# Shaping a nanobody against gp18

A proline, the residue whose side chain closes onto its own backbone, sits in a loop of our target, the DNA replication protein gp18 from Enterobacteriaceae. That loop, a second glycine-rich loop and nearby helices form the site facing a nanobody. All structures and changes in binding here come from computation rather than measurement.

Target: MRNLTPRQKGTNPRARQTNPRSTVPAFDRERFKETWNCKAKRLGMPTIRSITTSTENGIKRLWSSYLKQCKELGKEPRDIDSILNGYIEHGYQPTQWALGGNPEGKVYGIDTALTQKKIDEILGAGS

Starting nanobody: QVQLQESGGGLVQAGGSLRLSCAASGRTSSIAQMGWFRQAPGKEREFVAAVIWGTGLTYNADSVKGRFTISRDNAKNTVSLQMNSLKPEDTAVYYCAARLASEGSDPTTPYWGQGTQVTVSS

This is the structural model for those sequences.
């Protein structure tokens, strides 16, 4: 439980210190999970129950890369939910390799979709 | 916790056909994907075809596209591989694979069958 109001217990465990690490705008976390899980079930990739630290970092990479692209192209950013869910639904296209078409039959999940390399490929292709 | 039994392998002349089958048993209620891989002597195991259990979506390796067809029987936890227009290059041990539904960001790997030999003579 966390109390976010400005009160006397400034170091209350429920109230985090000001930390820019999670600088992305607030977004609909349940919708994001549902978007991934719908695609994951359709394609046989692992679903997620929660947005882990590694996935949070991937989301930050995606949003930061998108904002940089907007600035370079002189465009106003769209809302974060549209960008995050559009990236999953329409941008990320797992390769046959990532879907288990490799010698070990290994299937890769959301963190592969959110690597900087994949983000650069997908955002660069849509420029 | 999942056992896979392949059947249908054998010797066939080039241009012929074979149908492989694989039945899954054990804790099969959460199977997410089943498929086929093959390994020729001295070569790395390679993907052949797979089906996503819930949707029926299939994937085929380019080398077998148009010649091999994977199909499923949801009621029996069975997949089949219809192999047509067989070539000597298709000679290999064919392995059934099954992957259970999973959660998390880590990659997952399948359970493997013991394999069935397919030999295509010229």
């Amino acid at each position: 439980m966390r109390n976010l109001t400005p009160r006397q217990k400034g170091t209350n465990p429920r109230a985090r210190q000001t930390n820019p690490r999670s600088t992305v705008p607030a977004f609909d976390r349940e919708r994001f999970k549902e978007t991934w899980n719908c695609k994951a079930k359709r394609l046989g990739m692992p679903t997620i129950r929660s947005i882990t630290t590694s996935t949070e970092n991937g989301i930050k990479r995606l949003w930061s890369s998108y904002l940089k692209q907007c600035k370079e192209l002189g465009k106003e950013p769209r809302d974060i939910d549209s960008i995050l869910n559009g990236y999953i639904e329409h941008g990320y296209q797992p390769t046959q390799w990532a879907l288990g078409g490799n010698p070990e039959g290994k299937v890769y999940g959301i963190d592969t979709a959110l690597t900087q390399k994949k983000i650069d490929e997908i955002l660069g292709a849509g420029s | 916790q999942v056992q896979l039994q392949e059947s249908g392998g054998g010797l066939v002349q080039a241009g012929g056909s074979l149908r492989l089958s694989c039945a899954a048993s054990g804790r099969t209620s959460s199977i997410a994907q089943m498929g086929w891989f093959r390994q020729a002597p001295g070569k790395e195991r390679e993907f052949v075809a797979a089906v996503i259990w819930g949707t029926g979506l299939t994937y085929n390796a380019d080398s077998v596209k148009g010649r091999f067809t994977i199909s499923r029987d949801n009621a029996k936890n069975t997949v089949s591989l219809q192999m047509n227009s067989l070539k000597p290059e298709d000679t290999a041990v064919y392995y059934c694979a099954a992957r259970l539904a999973s959660e998390g960001s880590d990659p997952t790997t399948p359970y493997w069958g013991q394999g069935t030999q397919v030999t295509v003579s010229s």

Numbering runs sequentially along each chain, without an antibody scheme. Target residues are marked as such; all others are the nanobody's, in its framework or its three binding loops, the CDRs. Each step is compared with the parent, the best design so far.

## Step 1: Y to D at position 59, S to W at position 105

What follows from an acid in CDR2 and a large ring in CDR3?

Result: Predicted affinity falls sharply. In the parent, Y59 rests on target L99 and S105 hydrogen-bonds to target D111. The variant has no reliable pose, so neither substitution can be singled out.

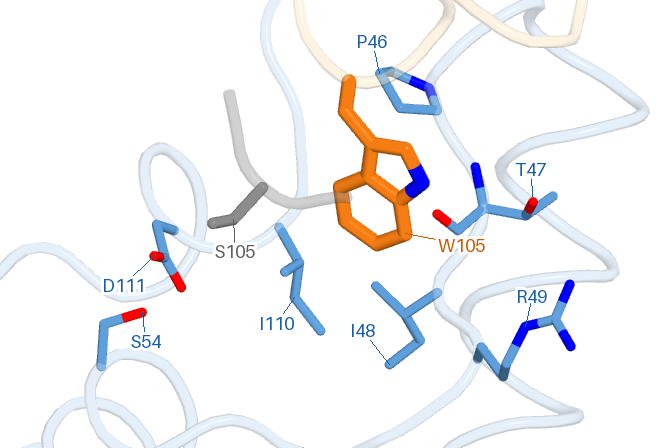
S to W at position 105, overlaid on the parent's pose near target I110 and D111, with the old side chain gray, the new orange and the target blue. Here and below, any dashes link polar atoms that lie close in one sampled model; some don't hold up in repeat predictions, and the text doesn't count them.

## Step 2: S to Y at position 102

How does an aromatic ring fare at this CDR3 position?

Result: Predicted affinity is essentially unchanged, and the parent stays. The backbone hydrogen bonds from S102 to target T47 disappear, and Y102 only grazes target P46 and T47. S105 also leaves target D111, but new packing of E103 on target I48 and R49 may compensate.

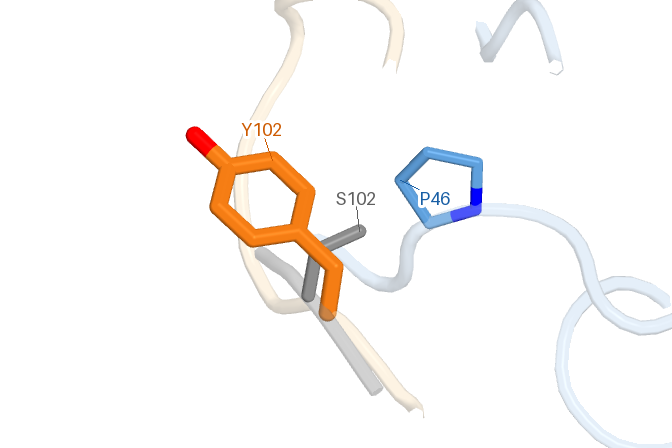
S to Y at position 102, beside target P46.

## Step 3: R to Y at position 99, P to Y at position 110

What do tyrosines at both ends of CDR3 do?

Result: They are predicted to weaken binding greatly. In the parent, R99 bonds to the backbone of target G44 and lies against target V107, while P110 rests on target G105. The rings may crowd these spots, but no dependable pose emerges to show it.

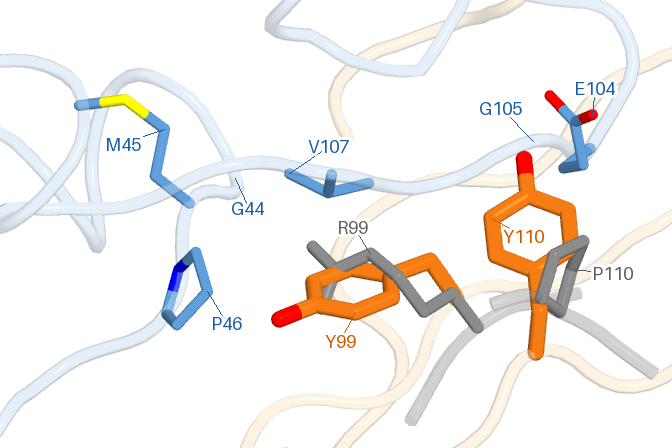
R to Y at position 99 and P to Y at position 110, near target G44, G105 and V107.

## Step 4: E to D at position 103

Does the length of this CDR3 acid matter?

Result: The substitution is computed to be neutral and is not kept. D103 preserves the salt bridge to target R49 and packs against target T47 and R49, so either acid apparently reaches.

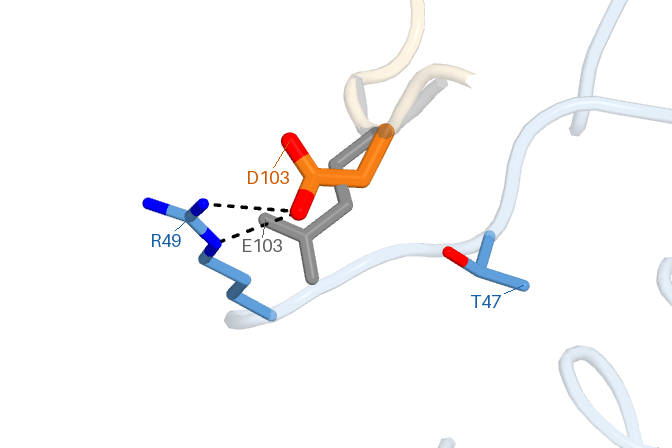
E to D at position 103, with target T47 and R49.

## Step 5: P to G at position 107

What happens when a rigid CDR3 residue turns flexible?

Result: Predicted affinity rises, and this becomes the parent. P107 lies against target K106 and Y108, whereas G107 only brushes target V107 and Y108. The contacts do not explain the gain; perhaps glycine lets the loop settle more comfortably.

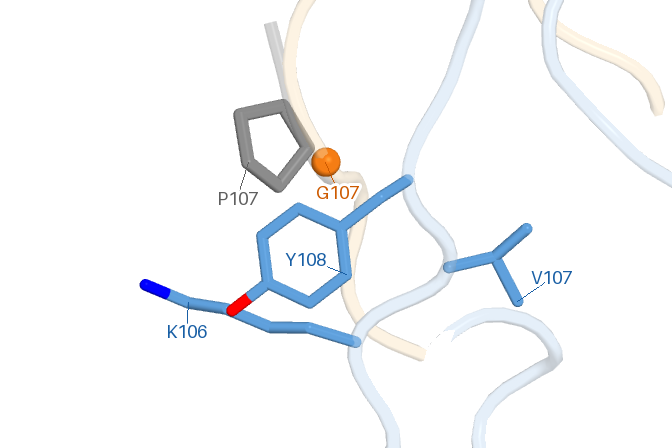
P to G at position 107, near target K106, V107 and Y108.

## Step 6: L to V at position 57, T to Y at position 108

What comes of trimming CDR2 while enlarging CDR3?

Result: The pair is computed to be unfavorable. V57 loses a faint contact with target L43. Y108 keeps the backbone bond to target V107, adds one to target G44 and packs on target P46 and V107. S105 and D106 gain backbone bonds too, but Q33 in CDR1 loses its bond to target L99. More contacts need not mean higher predicted affinity.

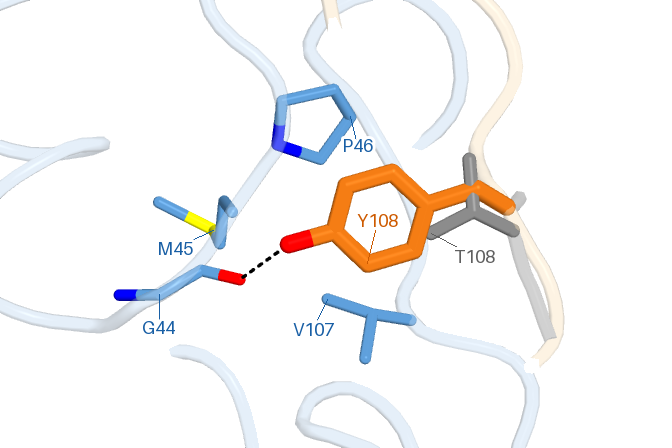
T to Y at position 108, with target G44, P46 and V107.

## Step 7: G to I at position 54, R to I at position 99

How do isoleucines fare in CDR2 and at the base of CDR3?

Result: They are predicted to strengthen binding, and both carry forward. I54 skims target K41, where glycine has no steady contact, and I99 packs on target V107 as arginine does. Q33 gains a bond to the backbone of target G44, S105 a backbone bond to target I110, and D106 a salt bridge to target K106. A compact nonpolar residue may suit the neighboring valine, though the credit cannot be divided.

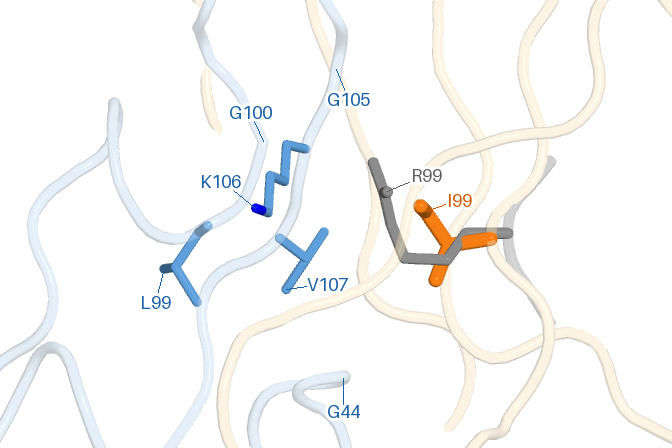
R to I at position 99, among target G44, L99 and V107.

## Step 8: I to P at position 54

What does proline do at this CDR2 position?

Result: Predicted affinity holds level, and I54 remains. Both residues only skim target K41, suggesting that this side chain contributes little directly.

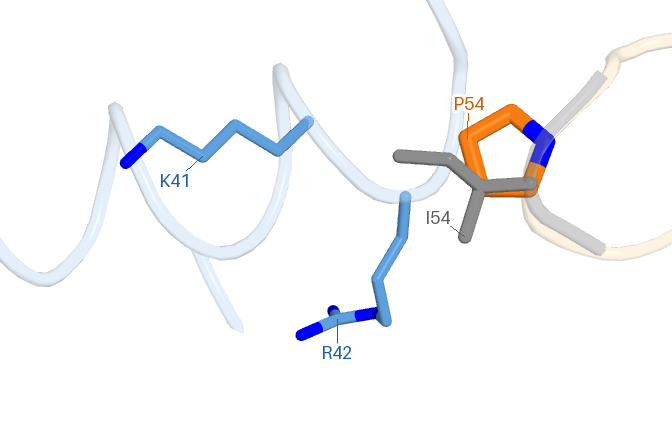
I to P at position 54, near target K41 and R42.

## Step 9: D to E at position 106, P to T at position 110

What follows from a longer acid and a new hydroxyl in CDR3?

Result: Predicted affinity is much lower. E106 loses both the salt bridge to target K106 and the backbone bond to target G109, while S105 loses its backbone bonds to target I110 and D111. T110 bonds to target G105, where proline only packs, yet either substitution could be unsettling the loop.

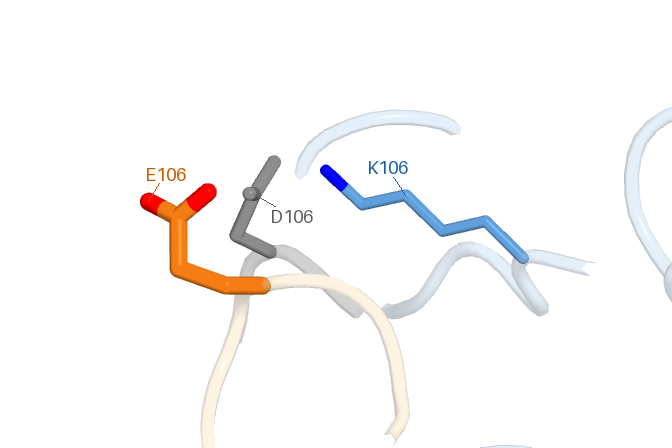
D to E at position 106, beside target K106.

## Step 10: Y to R at position 59, I to L at position 99

How does a positive charge in CDR2 combine with a rebranched CDR3 side chain?

Result: The combination is computed to be strongly unfavorable. R59 bonds to and packs on target L99 but lacks tyrosine's contact with target Q96. Leucine still meets target V107, while D106 loses its backbone bond to target G109. Either substitution may be responsible.

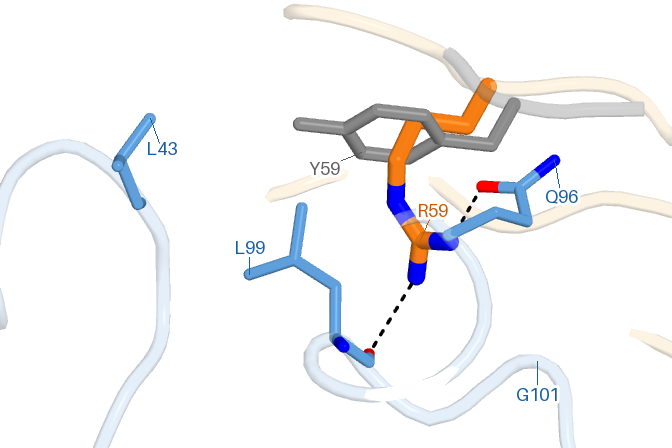
Y to R at position 59, with target Q96 and L99.

## Step 11: S to L at position 102

What does a branched nonpolar residue do here in CDR3?

Result: It is predicted to weaken binding. L102 keeps only one of serine's hydrogen bonds to target T47, and D106 loses its salt bridge to target K106. Since tyrosine is tolerated in an earlier parent, neither bulk nor lost T47 bonding fully explains this.

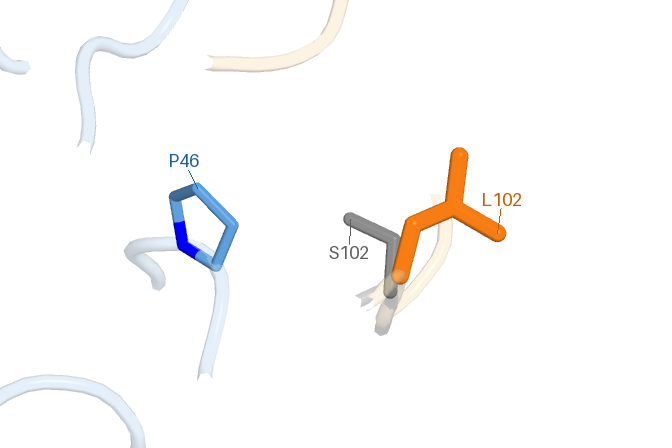
S to L at position 102, beside target P46.

## Step 12: T to S at position 55

Does one methyl group in CDR2 matter?

Result: Predicted affinity barely moves, so the parent stands. Packing on target R42 gives way to a hydrogen bond with its backbone, apparently an even trade.

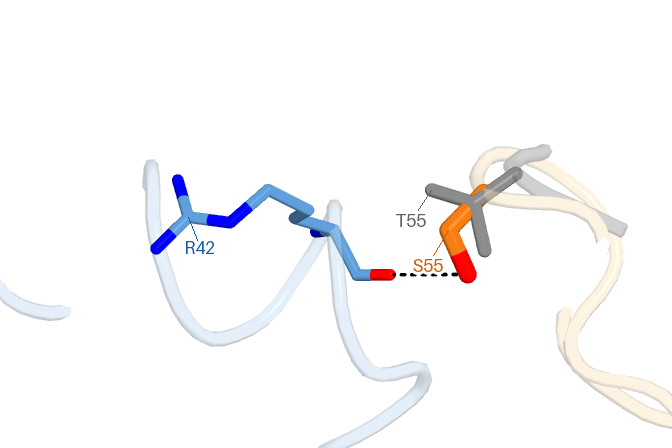
T to S at position 55, with target R42.

## Step 13: T to V at position 55, G to T at position 104

What happens when CDR2 loses a hydroxyl and CDR3 gains a side chain?

Result: Predicted affinity is higher, making this the parent. V55 still rests on target R42. T104 keeps glycine's backbone bond to target T47 and adds packing on target P46, while A32 in CDR1 meets target G44 and E103 eases away from target R49. Covering the nonpolar proline ring plausibly helps, but neither substitution is tested alone.

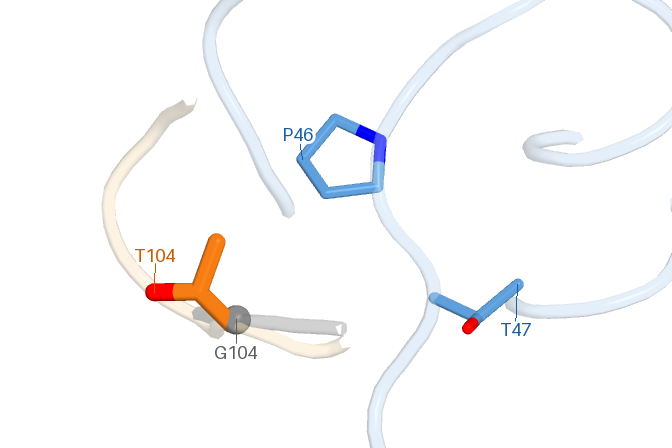
G to T at position 104, with target P46 and T47.

## Step 14: I to W at position 52, Y to L at position 59

What comes of moving aromatic bulk within CDR2?

Result: Predicted affinity falls steeply. W52 lies on target L99, whereas I52 lies on target L43. L59 still meets target Q96 but has no hydroxyl to bond to target L99, and Q33 loses its bond to target G44. The damage could come from either substitution.

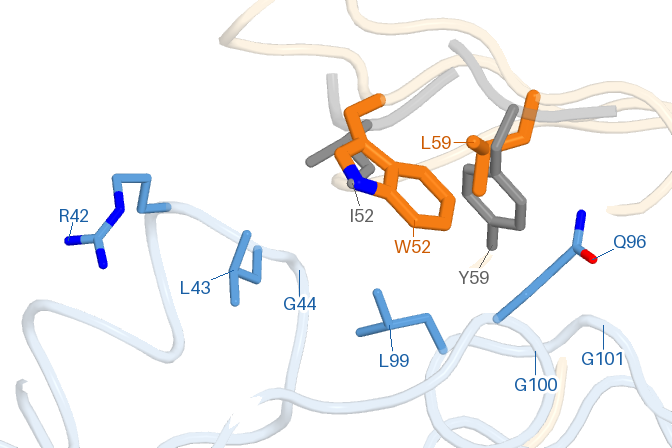
I to W at position 52 and Y to L at position 59, near target L43, Q96 and L99.

## Step 15: E to G at position 103

What if this CDR3 side chain is removed?

Result: The removal is computed to be highly unfavorable. Both residues only graze target T47 and R49, so direct contacts offer no explanation. Attraction to that arginine may act at a distance, or glycine may loosen the loop too much.

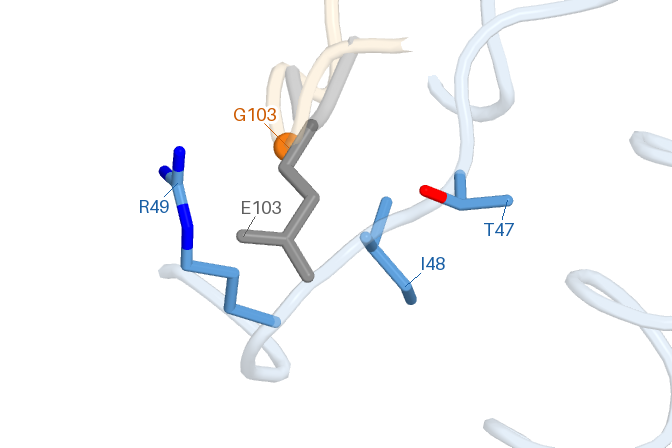
E to G at position 103, near target T47, I48 and R49.

## Step 16: E to N at position 103, T to R at position 108

How does a more positive CDR3 fare?

Result: It is predicted to weaken binding severely. N103 bonds to target T47 and packs on target R49, and R108 keeps the backbone bond to target V107, though A32 leaves target G44. Added positive charge may suit this lysine- and arginine-rich site poorly, but the two effects are not separated.

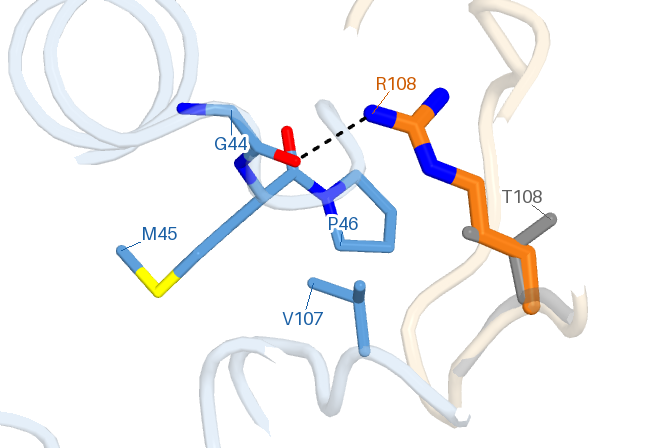
T to R at position 108, near target G44, P46 and V107.

## What gp18 wants from a binder

The best design comes from step 13 and carries I54, V55, I99, T104 and G107. Its modelled interface is confident, and its predicted affinity is far higher than the starting nanobody's.

Final nanobody: QVQLQESGGGLVQAGGSLRLSCAASGRTSSIAQMGWFRQAPGKEREFVAAVIWIVGLTYNADSVKGRFTISRDNAKNTVSLQMNSLKPEDTAVYYCAAILASETSDGTTPYWGQGTQVTVSS

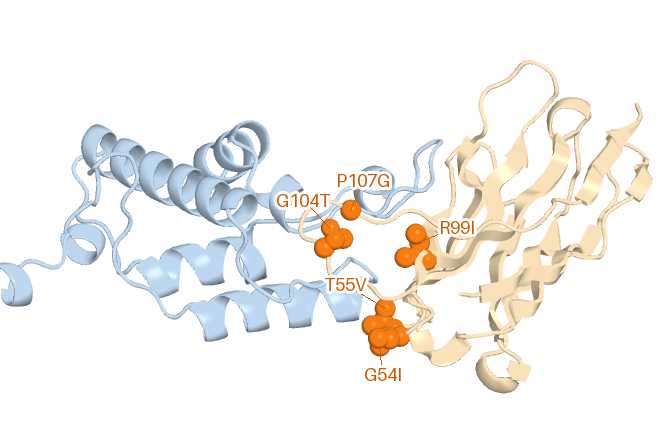
The final complex, with the target pale blue, the nanobody pale orange and substituted side chains as orange spheres.

The predictions favor a CDR3 that bonds backbone to backbone: S102 and T104 with target T47, and S105, D106 and T108 with target V107, G109, I110 and D111. They favor glycine at 107, an acid at 103 near target R49 and, on evidence from paired substitutions, isoleucine at 99, threonine at 104 and aspartate at 106 facing target K106.

Outside CDR3, the favored design keeps Q33 bonded to target G44 and L99, I52 on target L43, and Y59 between target Q96 and L99, while framework residues F37, E44, R45 and F47 hold the glycine-rich loop. Positions 54 and 55 tolerate some variety.

The predictions argue against leucine at 102 and glycine at 103. Replacing Y59 or P110, or enlarging 52, 105 or 108, also accompanies lower predicted affinity, though always alongside a second substitution.